Interviewer: What surface of the target, Lipid A deacylase from Acidovorax, does this minibinder cover?

Target sequence: MSCALVAACAWVAATASAQDAPPEQRRIFIDGARAAGDVGLASVGVQLPWEWRRSFLGGELSGHWDAHVAHWRAPAGTAASERRHWTQLALVPTLRLRFDGGRSAWFMEGGIGLSVLDGHYATRHKTFSTRFNFTDHQGIGFNFGAQRQHELMLIVRHVSNGGIRKPNPGEDFVQLRYGLAF

Starting binder: RDDDEFDELFEAFAEAFEEAEEREDDDHDHDDDHDDILDKLRMLYLKAFVVLIEEEEDEDVDDDDVEKVLFMLFIFFILMLIIQIKIIFSR

This is the structural model for those sequences.
Amino acid sequence: MSCALVAACAWVAATASAQDAPPEQRRIFIDGARAAGDVGLASVGVQLPWEWRRSFLGGELSGHWDAHVAHWRAPAGTAASERRHWTQLALVPTLRLRFDGGRSAWFMEGGIGLSVLDGHYATRHKTFSTRFNFTDHQGIGFNFGAQRQHELMLIVRHVSNGGIRKPNPGEDFVQLRYGLAF
Amino acid sequence: RDDDEFDELFEAFAEAFEEAEEREDDDHDHDDDHDDILDKLRMLYLKAFVVLIEEEEDEDVDDDDVEKVLFMLFIFFILMLIIQIKIIFSR
């Protein structure tokens, strides 16, 4: 009995969704992460959105460059190396799916990119054979604030050289990121 | 044409996913052989990203092929997340 009302509601929702979904913003971010063996890192970086956007799985899919600098630290007492600190540069193309046609505060994202350490990472239990390593992450997060300018994201990250050279044990982090639109 | 390229990528993903699942069940040795199969999956994922970026710049690519790549990327995302969670919790 309500076919005309349902059609009208669907039409309004479709047009409102298309006009009300804002594009992803440029962001600066800081984050911290931990790996096994009391290994950690902290990063600062930027997210630079692409102009590309499309519907996907009921949300809005978009992409951005993630460019960051990370500082890695391993705990004292590592017998394999005197070095306990490394600096990493990374550039990561990333896809983000924002739920509810792009209207939700919530999103998920993932990316795989390139990175370089300023030396070979080595701890008591792990040795990287390359300074070049891929870095990949998967995350879920949300935006808040009156203009959704604030962002929190929980991330799992893996860093390894993709099998180019051995040993290649990789490192796995759990990461928490705060971002701010600018 | 682009159809053959996308079909080959999809088949490569499917084969790599099956191999990774089979290997994970059998392999408990992890320092030197850490996810050779997962590294293969990561390289395929990177190739799919490159294809997606090129499609954004070249408007001749069929939308149906883009949707196939996006679906493969979504499946890869879920698989990698599950595997990473398993690795993290096994420590």
């Amino acid at each position: 009995m309500s076919c005309a009302l349902v059609a009208a509601c669907a039409w309004v929702a479709a047009t409102a969704s298309a006009q009300d979904a804002p594009p992803e913003q440029r962001r600066i971010f800081i984050d911290g992460a931990r790996a096994a063996g009391d290994v950690g890192l902290a990063s600062v970086g930027v997210q630079l959105p692409w102009e590309w956007r499309r519907s996907f799985l009921g949300g809005e899919l978009s992409g951005h460059w993630d460019a960051h600098v990370a500082h890695w630290r391993a705990p004292a007492g590592t017998a394999a190396s005197e070095r306990r600190h490394w600096t990493q540069l990374a550039l990561v193309p990333t896809l983000r799916l924002r739920f509810d046609g792009g209207r939700s505060a919530w999103f998920m994202e993932g990316g795989i990119g390139l990175s370089v350490l300023d030396g070979h990472y080595a701890t008591r239990h792990k040795t990287f054979s390359t300074r070049f390593n891929f870095t990949d992450h998967q995350g879920i997060g949300f935006n808040f604030g009156a203009q959704r300018q604030h962002e929190l994201m929980l991330i799992v990250r893996h860093v390894s050289n993709g099998g180019i050279r051995k040993p290649n044990p990789g490192e796995d982090f759990v990461q928490l990121r705060y971002g701010l639109a600018f | 044409r682009d159809d053959d390229e996308f079909d080959e990528l999809f088949e490569a993903f499917a084969e790599a996913f099956e191999e990774a699942e089979e290997r994970e069940d059998d392999d408990h040795d992890h320092d030197d052989d850490h996810d050779d199969i997962l590294d293969k999956l990561r390289m395929l994922y990177l190739k799919a990203f490159v294809v997606l970026i090129e499609e954004e710049e070249d408007e001749d690519v069929d939308d149906d092929d883009v949707e196939k790549v996006l679906f493969m990327l979504f499946i890869f995302f879920i698989l990698m997340l599950i595997i990473q969670i398993k690795i993290i919790f096994s420590r």

Designer: Its second and third helices cover several strands and adjoining loops, hydrophobic around target L95, I112 and F134 and polar around D136 and K166. Every structure and binding effect here is computed, not measured.

Interviewer: Binder D33, in a loop, grazes target K166. What does D33→N do?

Designer: It is predicted to be tolerated, but is not kept. Asparagine finds no steady partner, so this charge probably contributes little.

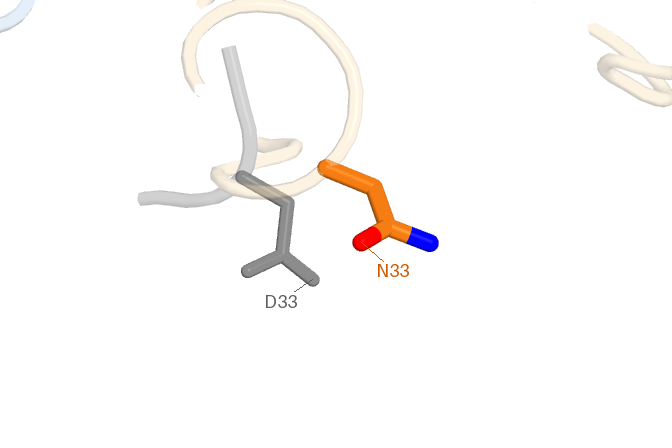
D33→N, with the old binder overlaid on the new pose and no target residue near enough to draw; close-ups show old side chains gray, new ones orange and target residues blue. These views use one predicted model apiece and draw its polar contacts as dashes; the text goes by what most predictions agree on, which may be fewer bonds.

Interviewer: On helix 3, binder D63 just reaches target R54. And D63→E?

Designer: Predicted affinity is about unchanged, so D63 stays. The longer glutamate forms a salt bridge with R54, but binder L52 loses target L95, perhaps offsetting it.

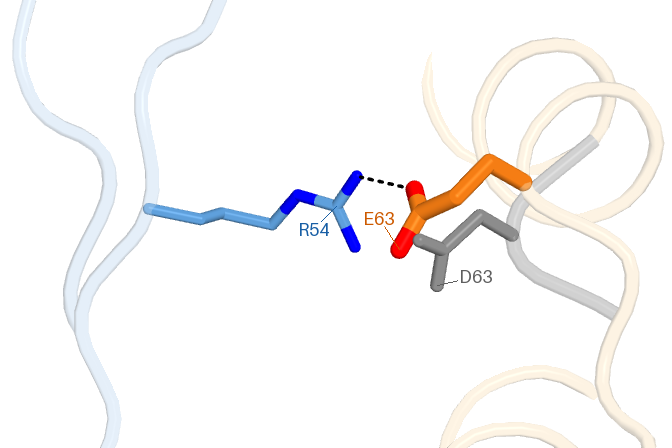
D63→E beside target R54.

Interviewer: Binder I88, late in helix 3, rests on target V156 and V174. How does I88→F fare?

Designer: It underperforms in silico and is dropped. No reliable pose emerges, so contacts cannot explain why.

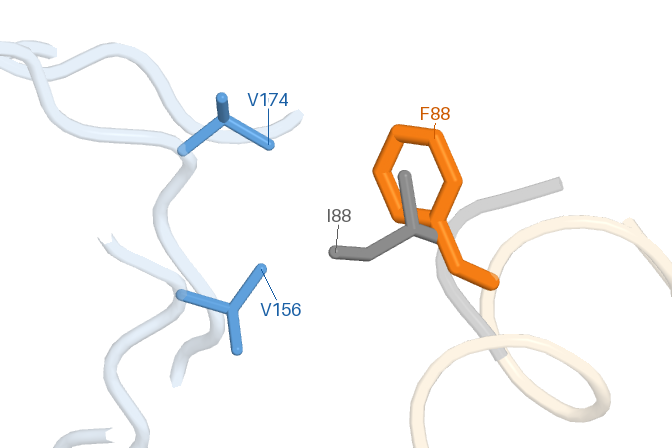
I88→F with target V156 and V174.

Interviewer: On helix 2, binder L46 lies against target F134. What about L46→F?

Designer: Predicted binding is stronger, making this the running best. The ring keeps F134 and adds target I112 and L114, while binder F49 gains I112. Fuller hydrophobic coverage apparently outweighs a hydrogen bond and salt bridge lost elsewhere.

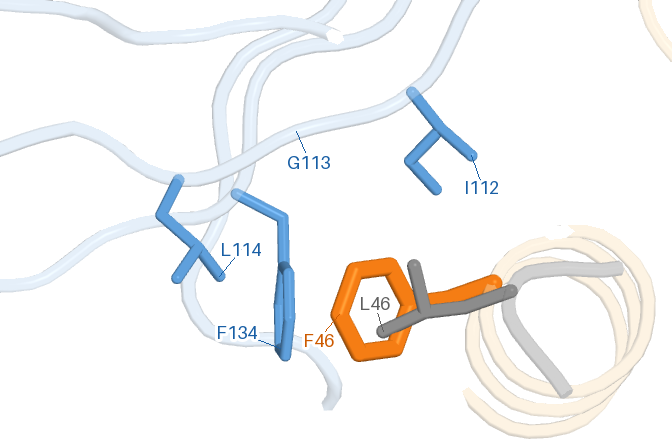
L46→F among target I112, L114 and F134.

Interviewer: Binder Q84, on helix 3, touches target V156 and hydrogen-bonds to D172 and the R157 backbone. What comes of Q84→K?

Designer: It is predicted to be tolerated, without displacing the running best. Lysine makes a salt bridge with target D136 and a hydrogen bond to Q138, seemingly an even trade of polar partners.

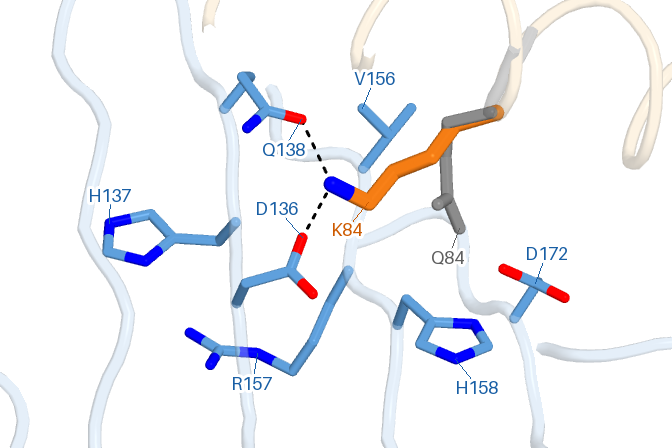
Q84→K near target D136, Q138, R157 and D172.

Interviewer: Binder F74, mid-helix 3, sits against target F56, L57 and M108. And F74→I?

Designer: Predicted affinity decreases sharply, with no dependable pose, so F74 stays. The smaller, branched isoleucine probably cannot span that hydrophobic patch.

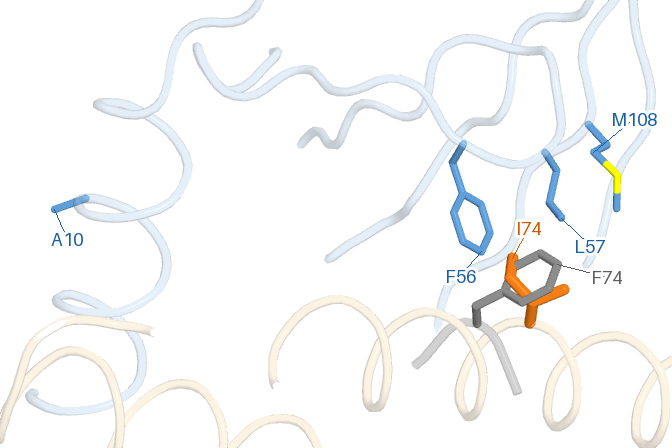
F74→I with target F56, L57 and M108.

Interviewer: Binder F17, on helix 1, has no steady target contact. What does F17→Y do?

Designer: The mutant is a poorer predicted binder and is discarded. Tyrosine has no steady contact either, leaving the decline unexplained.

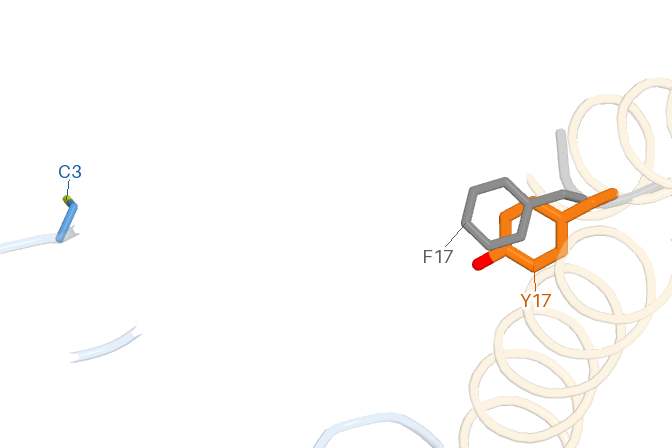
F17→Y with target C3.

Interviewer: On helix 3, binder F74 covers its patch, F77 lies over target M108, E109, G110 and Q138, and M80 brushes Q138. What if F74→L, F77→Y and M80→T come together?

Designer: Predicted binding is weaker, and none is kept. Y77 adds hydrogen bonds to the backbone of target E109 and G139, and T80 one to Q138, but L74 loses F56 and only grazes L57 and M108. Thinner packing there would fit the isoleucine result, though no substitution is isolated.

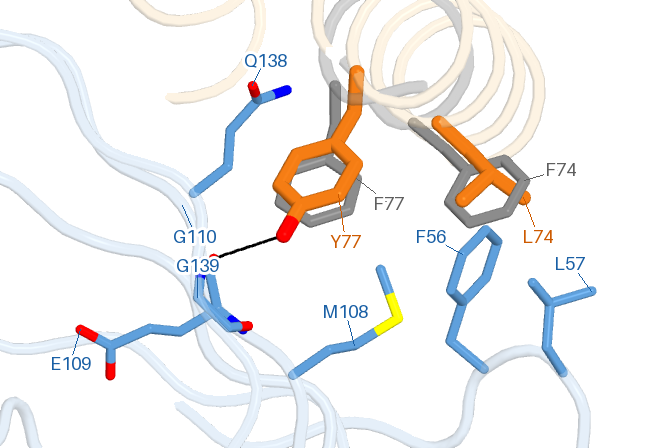
F77→Y and F74→L around target F56, L57, M108, E109 and G139.

Interviewer: Binder D36, on helix 2, forms a salt bridge with target K166. How about D36→S?

Designer: That is predicted to be damaging, so aspartate remains. The short, neutral serine holds no steady contact, suggesting the charge pair matters, though binder F46 and F49 also lose some packing.

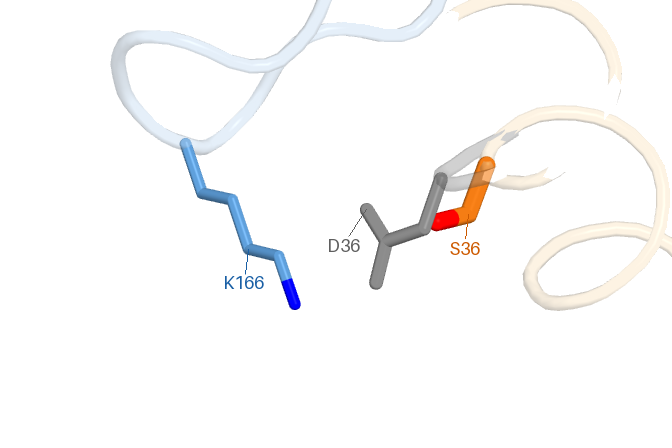
D36→S near target K166.

Interviewer: Binder R42, also on helix 2, makes a salt bridge with target D136 and both touches and hydrogen-bonds to H158. What follows from R42→Q?

Designer: It outperforms in silico and becomes the running best. Glutamine hydrogen-bonds to target D136, S160 and the G162 backbone and nestles against I112 and F134, while binder L38 picks up H158. A shorter, neutral amide may suit this border between polar and hydrophobic surface.

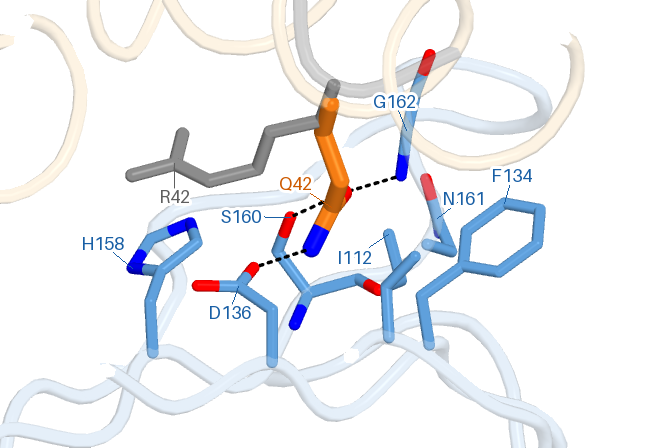
R42→Q among target F134, D136, H158, S160 and G162.

Interviewer: Binder I88 still contacts target V156 and V174. What does I88→F do in this background?

Designer: Predicted affinity decreases, and isoleucine stays. The ring adds target D172 and F173, but binder Q84 loses H158. The contacts offer no clear explanation.

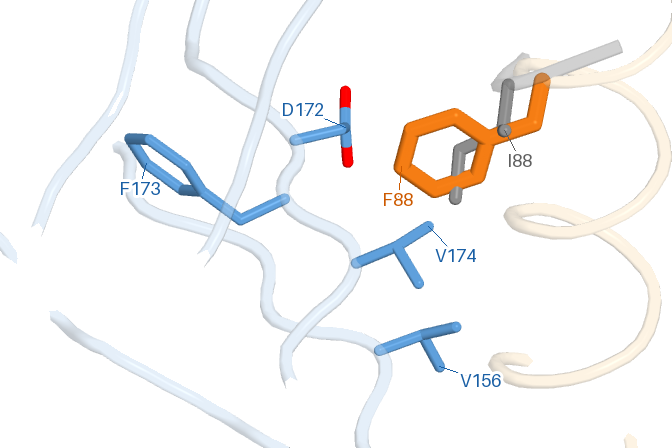
I88→F with target V156, D172, F173 and V174.

Interviewer: Binder F46 covers target I112, L114 and F134, L52 on helix 2 meets L95, and F71 on helix 3 meets F56 and L57. What about F46→Q, L52→Q and F71→Y together?

Designer: The mutant is a much poorer predicted binder, lacks a credible pose and is set aside. All three add polarity against hydrophobic surface, a plausible cause, but their shares cannot be separated.

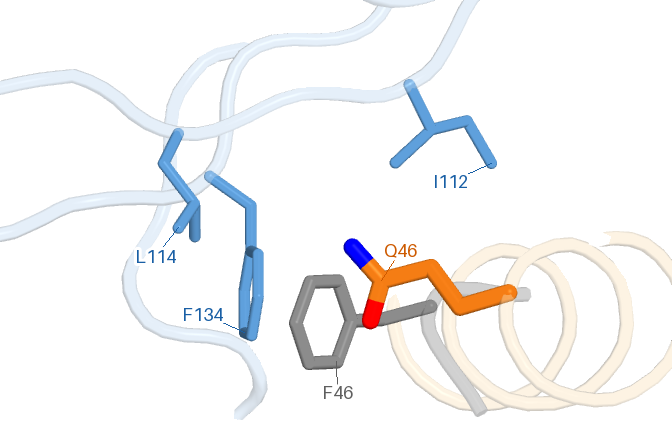
F46→Q with target I112, L114 and F134.

Interviewer: Binder L52 touches only target L95. And L52→F?

Designer: Predicted binding is much the same, so leucine is retained. The ring keeps L95 and adds target W52, while binder Q84 loses its hydrogen bond to D172. Either hydrophobic residue seems to serve.

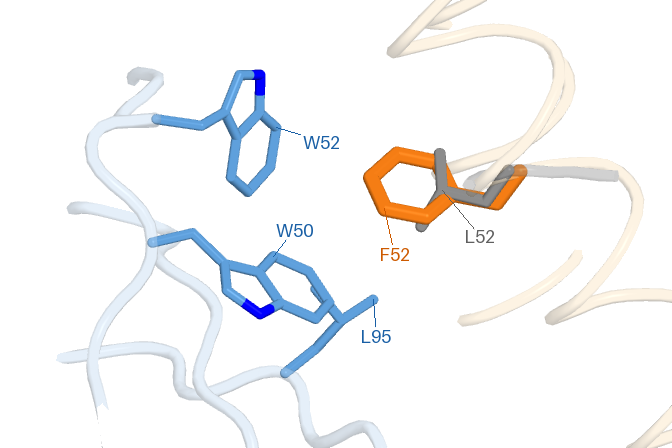
L52→F near target W50, W52 and L95.

Interviewer: On helix 3, binder L70 contacts target W52, R54, F56 and L61, and F71 contacts F56 and L57; the terminal R91 skims A36. How do L70→Q, F71→Y and R91→P fare together?

Designer: Predicted binding is far weaker, and all are dropped. Q70 keeps only F56 and L61, Y71 keeps both partners, and P91 has no steady contact. A polar amide in that hydrophobic cluster is a likely culprit, but is not tested alone.

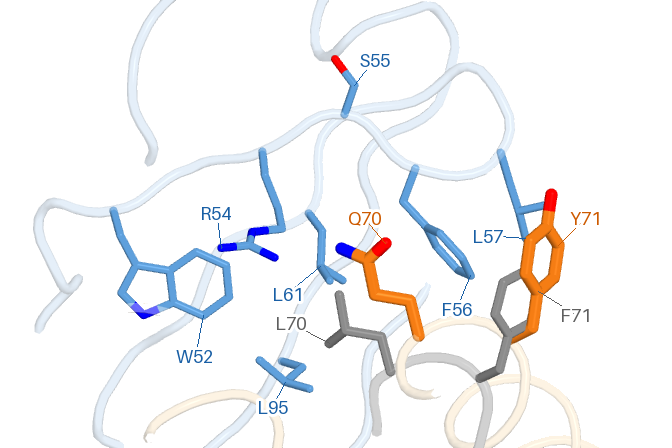
L70→Q and F71→Y around target W52, R54, F56, L57 and L61.

Interviewer: Binder F49, on helix 2, covers target P93, T94, L95, G111 and I112; V66, on helix 3, touches R54; and I88 meets V156 and V174. What about F49→M, V66→T and I88→F combined?

Designer: The combination is predicted to be advantageous and becomes the running best. M49 keeps P93, L95 and I112, T66 stays on R54, F88 adds D172 and F173, and binder I53 gains target W65. Flexible methionine may let the helix settle better, but no substitution can take the credit, especially as I88→F alone underperforms in silico in both earlier backgrounds.

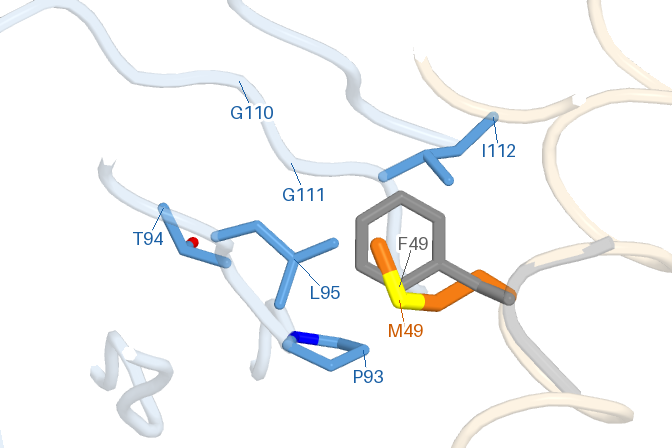
F49→M among target P93, L95 and I112.

Interviewer: Binder D39, on helix 2, lies against target G162 and G163 and hydrogen-bonds to N168. What does D39→T do?

Designer: It is predicted to be severely damaging, with no trustworthy pose, so D39 stays. Branched, neutral threonine may fit this glycine-rich loop badly and miss N168.

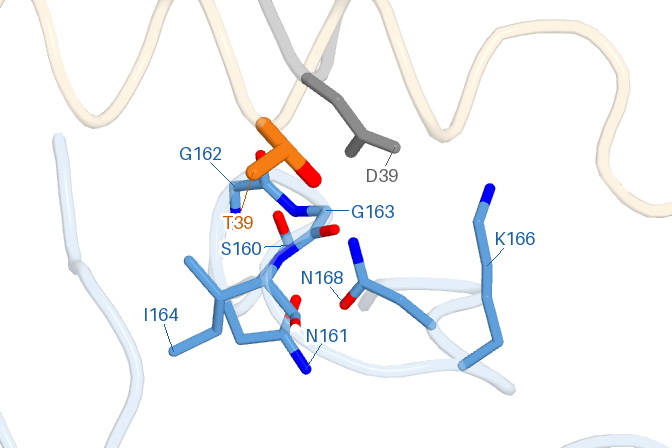
D39→T laid onto the earlier design's pose, near target G162, G163 and N168.

Interviewer: Binder M80 now rests on target D136 and Q138. And M80→N?

Designer: It underperforms in silico and is not kept. Asparagine touches only Q138, and binder F88 loses target V156. Methionine's reach probably helps, even over polar residues.

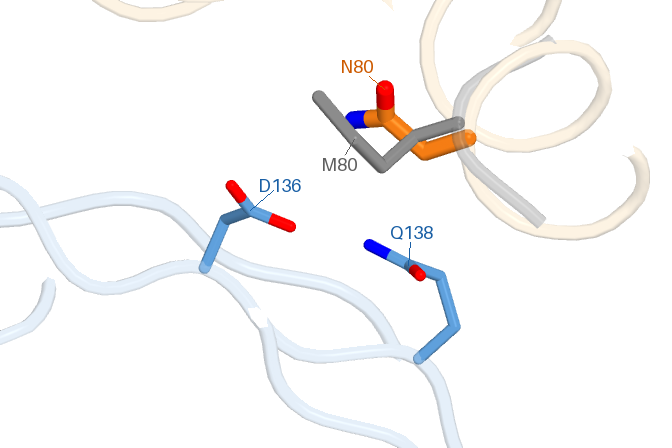
M80→N with target D136 and Q138.

Interviewer: Which design is best overall?

Designer: The one carrying R42→Q, L46→F, F49→M, V66→T and I88→F. It is a far better predicted binder than the start, with a confidently modelled interface.

Final sequence: RDDDEFDELFEAFAEAFEEAEEREDDDHDHDDDHDDILDKLQMLYFKAMVVLIEEEEDEDVDDDDTEKVLFMLFIFFILMLIIQIKIFFSR

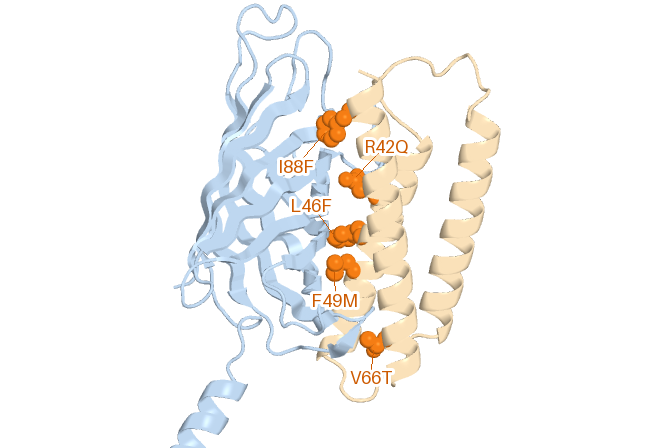
The final complex, target pale blue and binder pale orange, with side chains that differ from the start as orange spheres.

Interviewer: What does this target want from a binder?

Designer: The predictions favor phenylalanine at binder 46, over target I112, L114 and F134, and at 74, over F56, L57 and M108. Hydrophobic residues at binder 49, 52, 70 and 77 and methionine at 80 accompany them. On the polar side, they favor aspartate at binder 36 for target K166, aspartate at 39 for the glycine-rich loop, and glutamine at 42 for D136 and S160.

They disfavor smaller side chains at binder 74 and 80, removal of either aspartate and, judging from combined mutants, polar residues on the hydrophobic patches. Phenylalanine at 88 is favored only alongside M49 and T66, and new salt bridges from 63 or 84 bring no predicted gain.